Antibody Fv mutations against Xanthobacteraceae Endonuclease III

The Fv covered the target's N-terminus and a largely hydrophobic stretch of helix flanked by basic residues. The target was Endonuclease III from Xanthobacteraceae, and the sequence used may represent just one domain. All structures and outcomes here were computed rather than measured, so any effect on binding is a prediction.

Target sequence: MVTKRAQEICAVLVRLAAPDLSPKQLFDAVRQEFPDATRKEIVRAAFLAVITTADADCNKARKLQSFALAERPVAGTEI

Starting Fv: VH: EVQLVQSGAEVKKPGSSVKVSCKASGYTFNSYSINWVRQAPGQGLEWMGEIYPLVDQQFYAQKFQGRVTITADKSTSTAYMELSSLRSEDTAVYYCARSDIVSLENRGLDYWGQGTTVTVSS VL: DIQMTQSPSSLSASVGDRVTITCRISENIDKYFAWYQQKPGKAPKLLIYAADKLEDGVPSRFSGSGSGTDFTLTISSLQPEDFATYYCQHSYGDSATFGQGTKLEIK

Predicted structure:
Amino acid sequence: MVTKRAQEICAVLVRLAAPDLSPKQLFDAVRQEFPDATRKEIVRAAFLAVITTADADCNKARKLQSFALAERPVAGTEI
Amino acid sequence: EVQLVQSGAEVKKPGSSVKVSCKASGYTFNSYSINWVRQAPGQGLEWMGEIYPLVDQQFYAQKFQGRVTITADKSTSTAYMELSSLRSEDTAVYYCARSDIVSLENRGLDYWGQGTTVTVSS
Amino acid sequence: DIQMTQSPSSLSASVGDRVTITCRISENIDKYFAWYQQKPGKAPKLLIYAADKLEDGVPSRFSGSGSGTDFTLTISSLQPEDFATYYCQHSYGDSATFGQGTKLEIK
């Protein structure tokens, strides 16, 4: 289900993701626009961004997937 | 025709686990999330969590964190929900339902499975 | 913490009445909001999505309104098949939440 928060952060991720940004740089850029966004919200939005870019821009989709996996909490501490 | 067909009713003992299946047909499985919603007798609807099948990512309600596991098999277009450490309070009808995640618009839960009754009793 | 209150919890009405059910949410959720109908022994049925858009196959006597914090489901002229339980749902943050339900009964 697309949530309001996930849609907002997803739009920013799709706009900002680029080959020359590290995952940390992308995370910091998202937190500048959404200072109160949780890691869980950002990770959900990143996976949503992968889904919405997969057909149109596979390089951006791979970048967003790598970001989402890097920011996902360790198993057992998720949520 | 869009369909979500769930596995049959289950009777379980306290402390055991239950795994409910939800087979989807008639649509592009990867374009929708599968959500799990339960309803105890005489009670309201309670969202448990969802999965994005394309990217194999789950999101759980805090109440069920640690007890619920949601999975999907894209090759059979089937989602599963497993609830562990069952108690009598887990007696409910369990529904699967889909939601569009590609359009970036909240389209709600537009198709629901028929429900699976799980009874937890000693 | 997002709080949501659906009201009333139950309502008695007659065929032909205009019925209004409300949900109030503690934060602005724009139009990330839906309404469902459920009859005994059946799965819920989506009525309204995006706060005010009618799902295909749903009679035009059903309408939704609201944006932000206050949302309303209206049935303009109640029919015998409309006696059911109604649920609101918001989708904000990282989860989805249903209202407590409104049981609509025949008077």

Heavy-chain residues are prefixed H: and light-chain residues L:, while target residues have no prefix. Numbering runs sequentially along each chain.

In the starting model, both chains surrounded M1. Its backbone formed hydrogen bonds with H:S33, H:E50 and H:Y52, and its other neighbors included H:S99, H:I101, H:L109 and L:Q89. CDR-H2 lay across F47, V50 and I51, while the light chain followed T3 and K4. Salt bridges joined H:E50 to R44 and L:D94 to K40. Each mutant was built on the current lead, initially this design, and ranked against it.

H:Y52D ranked far worse. The CDR-H2 tyrosine had rested against I51 and made hydrogen bonds to R44 and the M1 backbone. The mutant could not be placed reliably on the target, so its contacts were unknown. Aspartate might seem a natural partner for R44, but it is much shorter than tyrosine and probably left a charge where I51 needed nonpolar cover.

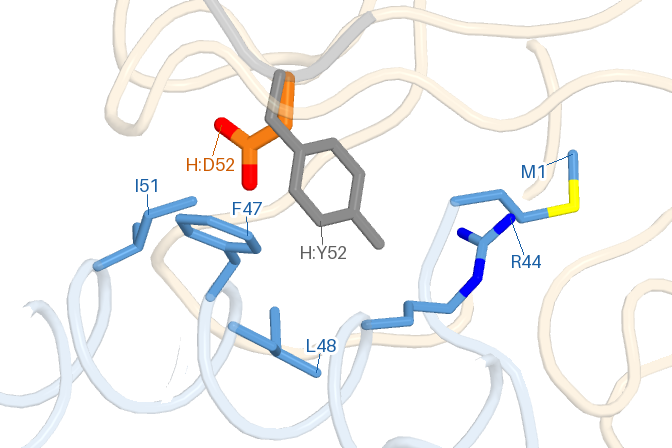
H:Y52D laid onto the earlier pose near M1, R44 and I51, with the old side chain in gray, the new one in orange and target residues in blue. Each close-up shows one of several predicted models, with close polar atoms joined by dashes; only those that persist from model to model count as bonds in the text.

H:L109W, in CDR-H3, also ranked far worse and gave no dependable model of the complex. The leucine had been one of the side chains enclosing M1. Tryptophan is hydrophobic too, but its rigid double ring may have taken up the room that the methionine needed.

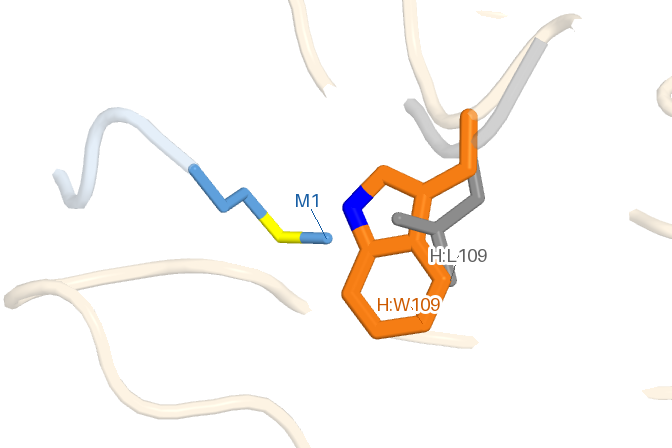
H:L109W superimposed on the earlier pose beside M1.

Combining H:F59I with L:D30A produced a far worse ranking. H:F59 had lain against R44, and L:D30 in CDR-L1 against K4. An aromatic face suits the flat end of an arginine, and an acid complements a lysine, so each mutation removed a plausible partner for a basic residue. The binding mode became uncertain, and the loss could not be assigned to either change.

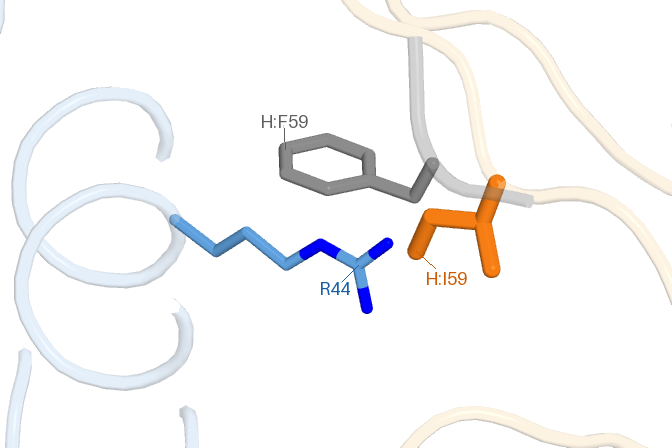
H:F59I and the target's R44.

The pair H:Y52F and H:L109R ranked far worse, again without a trustworthy pose. Phenylalanine kept the ring that had met I51 but lacked the hydroxyl available for hydrogen bonding. Arginine put a charge where leucine had touched M1, which is usually costly in an enclosed nonpolar site. Either could have contributed.

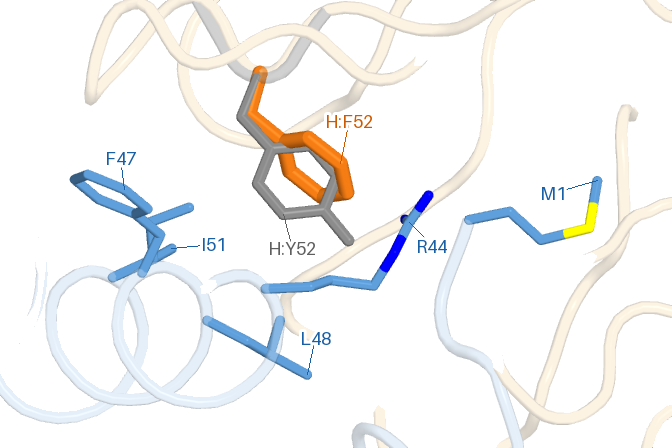
H:Y52F overlaid on the earlier pose, with M1, R44 and I51 nearby.

H:I101L ranked better and became the current lead. Isoleucine at this CDR-H3 position had contacted M1 and V2, whereas leucine reached L48 and I51. The two are the same size, but leucine branches farther from the backbone, which may have let it fit the hydrophobic helix face. In this lead, H:Y52 sat against L48 and I51, and its earlier hydrogen bonds were no longer evident.

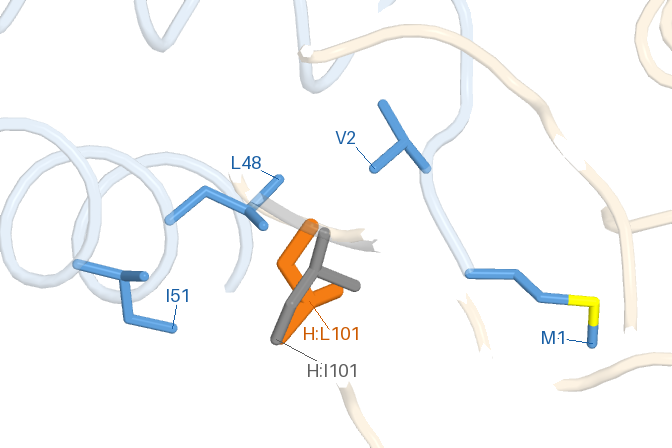
H:I101L among M1, V2, L48 and I51.

With H:L104F and H:R107E together, the Fv ranked far worse. H:L104 had nestled against C10 and T52, while H:R107 had made no consistent contact with the target. No reliable complex emerged. The larger ring may have crowded the leucine's site, or the charge reversal may have disturbed CDR-H3, but this mutant could not separate the two.

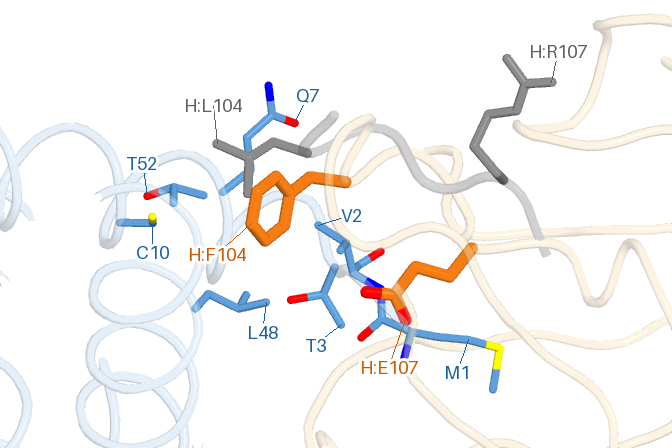
H:L104F and H:R107E mapped onto the earlier pose, with target residues including C10, L48 and T52.

H:Y52L ranked worse. Tyrosine had touched both L48 and I51, and leucine retained only I51. Hydrophobic character alone seemed insufficient here, probably because the reach and flat face of a ring were needed to span that part of the helix.

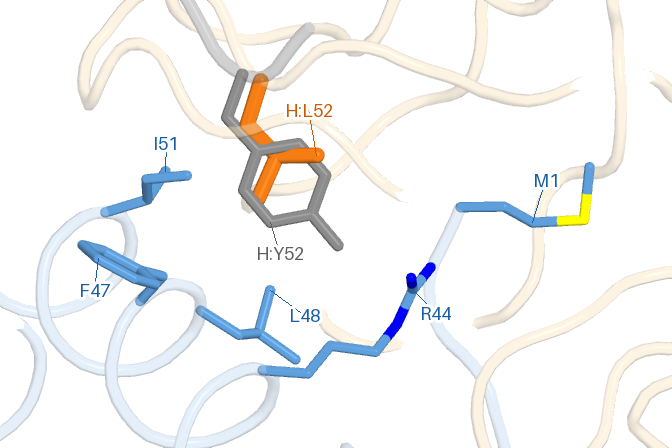
H:Y52L next to L48 and I51.

The ranking was far worse for H:N106D. The CDR-H3 asparagine had only grazed V2. Aspartate met K40 and formed a salt bridge, but did so with the Fv in a different pose. The ion pair therefore belonged to another, less favored arrangement and could not be read as an addition to the existing interface.

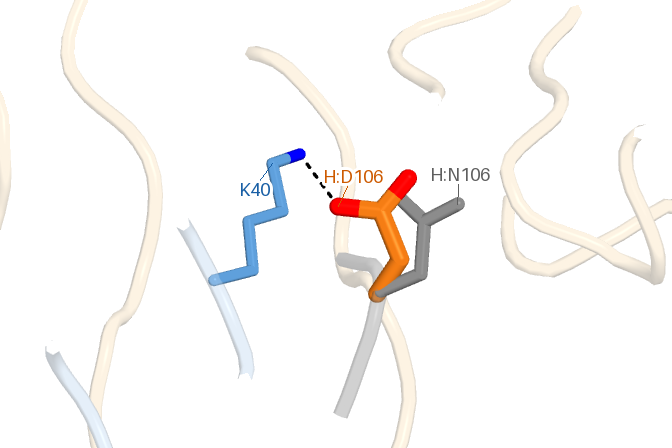
H:N106D near K40, with the old binder laid onto the new pose.

H:Y52F combined with H:D100E ranked better, and both were carried forward in the current lead. Phenylalanine kept the tyrosine's contacts with L48 and I51, and glutamate, like the aspartate before it, only brushed V2. Elsewhere, H:Q57 gained contact with R72. The nearly unchanged local contacts did not explain the gain, and neither mutation was tested alone. The result did show that the hydroxyl was dispensable in this background. It also cast suspicion on H:L109R in the earlier pairing, although that mutant had a different parent.

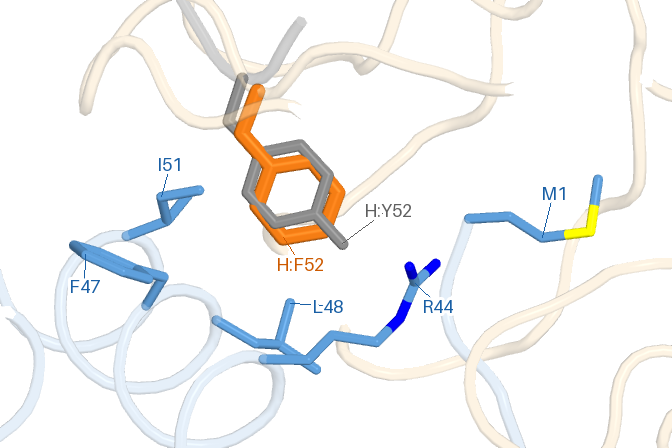
H:Y52F with the target's R44, L48 and I51.

H:N35D, in CDR-H1, ranked far worse and left the Fv's placement unresolved. The asparagine had been only marginally in contact with M1, too little to explain such a loss. This position usually faces inward near the junction of the two variable domains, where a new charge could have disturbed the site around M1.

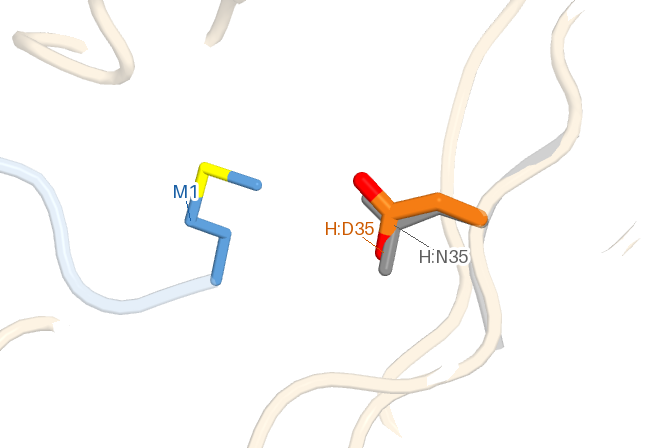
H:N35D set onto the earlier pose near M1.

A far worse ranking came from H:L54G. The CDR-H2 leucine had leaned on I51, and the glycine mutant yielded no credible pose. Removing the side chain presumably uncovered part of I51 and may also have made the loop more flexible.

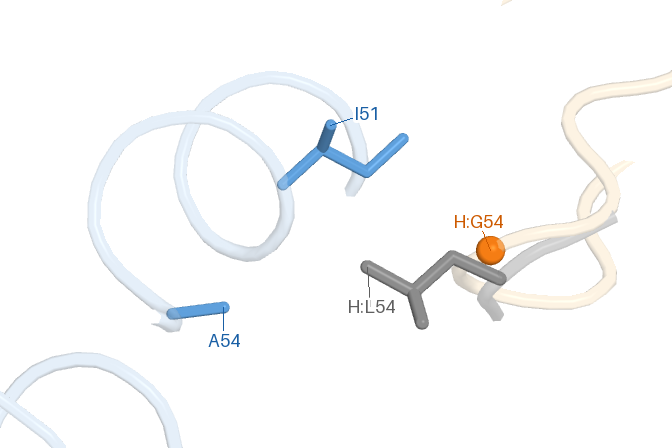
H:L54G projected onto the earlier pose beside I51 and A54.

H:V55T ranked worse. Valine had fitted against F47, V50 and I51, while threonine kept F47 and V50 but lost I51. Because the swap replaces a methyl with a hydroxyl and hardly alters the shape, it suggested that this patch preferred a fully nonpolar side chain.

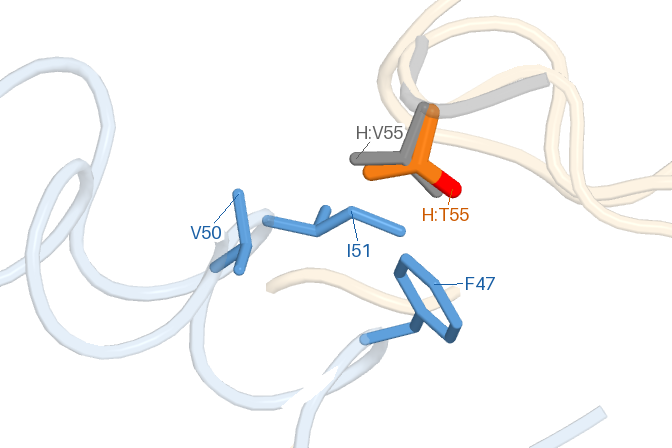
H:V55T facing F47, V50 and I51.

L:Y92W left the ranking essentially unchanged, and the lead kept its tyrosine. Both residues at this CDR-L3 position lay against K4 and R5, made backbone-to-backbone hydrogen bonds with them, and bonded to T3 through the main chain. That reliance on backbone probably explained why the larger ring was tolerated but added nothing.

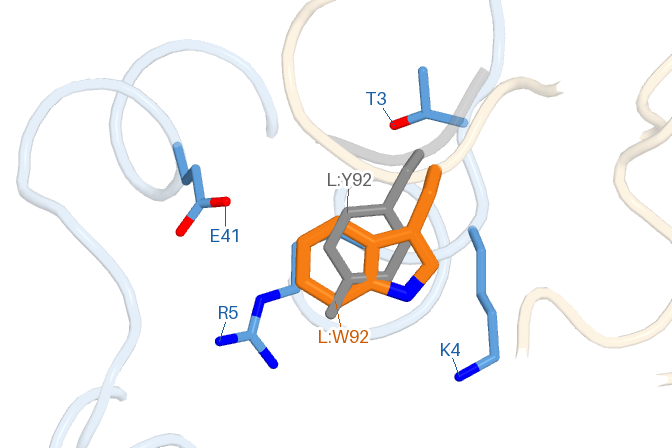
L:Y92W alongside T3, K4 and R5.

H:S99T together with L:Y32E ranked far worse, with no settled pose. H:S99 had adjoined M1, and the ring of L:Y32 had covered V2, T3 and K4. Threonine may have crowded the methionine, and glutamate gave up a broad aromatic surface that attraction to K4 might not replace. Their separate effects remained unknown.

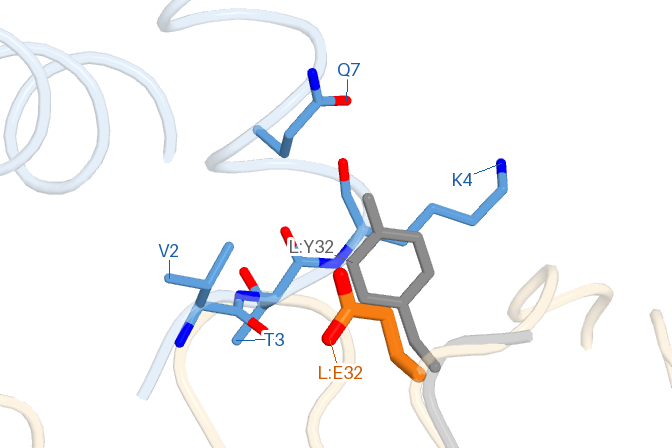
L:Y32E placed on the earlier pose near V2, T3, K4 and Q7.

H:L54R ranked better and took over as the current lead. Arginine preserved the leucine's contact with I51 and added a salt bridge to the target's D55. Its long aliphatic stem could apparently cover the hydrophobic residue while its charged tip reached the acid. Together with the glycine result, this suggested that the position needed a substantial side chain and could profit from a positive end.

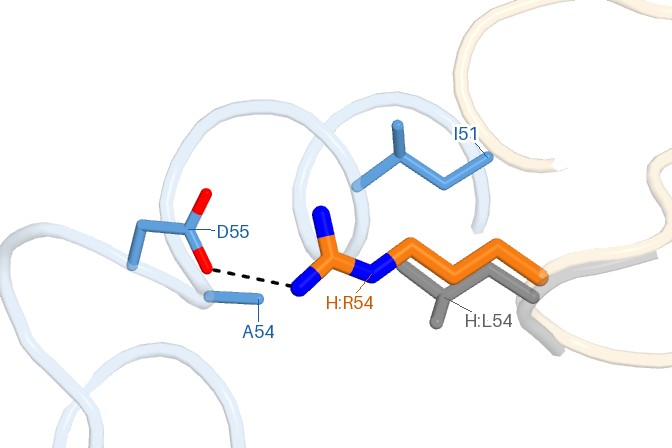
H:L54R with I51, A54 and D55.

That mutant was the best design overall. It carried H:Y52F, H:L54R, H:D100E and H:I101L on an unchanged light chain, ranked far better than the start, and had a confidently predicted interface.

Final Fv: VH: EVQLVQSGAEVKKPGSSVKVSCKASGYTFNSYSINWVRQAPGQGLEWMGEIFPRVDQQFYAQKFQGRVTITADKSTSTAYMELSSLRSEDTAVYYCARSELVSLENRGLDYWGQGTTVTVSS VL: DIQMTQSPSSLSASVGDRVTITCRISENIDKYFAWYQQKPGKAPKLLIYAADKLEDGVPSRFSGSGSGTDFTLTISSLQPEDFATYYCQHSYGDSATFGQGTKLEIK

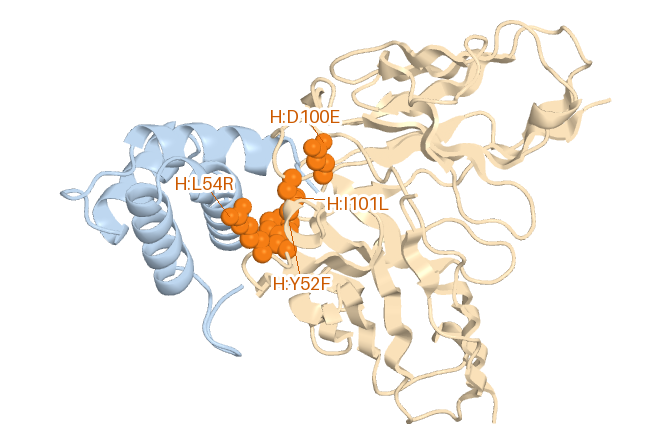
The final complex, with the target in pale blue, the binder in pale orange and the side chains that differ from the start as orange spheres.

Overall, the predictions favored a binder that enclosed M1 and covered the hydrophobic helix face. Around M1, the best design kept hydrogen bonds from H:S33 and H:E50, a small side chain at H:S99, a neutral one at H:N35 and an aliphatic one at H:L109. Over F47, L48, V50 and I51, the preferred set was an aromatic ring at H:F52, a nonpolar H:V55 and leucine at H:L101, with H:L104 extending the cover to C10 and T52. The light chain held T3 to R5 through CDR-L3 backbone hydrogen bonds and the ring of L:Y32, with either tyrosine or tryptophan tolerated in the place of L:Y92.

Charges were favored where they met a partner within this pose: H:R54 with D55, H:E50 with R44, and L:D94 with K40. The models argued against extra bulk or new charge close to M1, against stripping or polarizing the side chains over I51, and against accepting a new salt bridge that came with a different pose. The case for keeping H:F59, H:S99, H:L104, H:R107, L:D30 and L:Y32 was less certain, since each was changed only as part of a pair.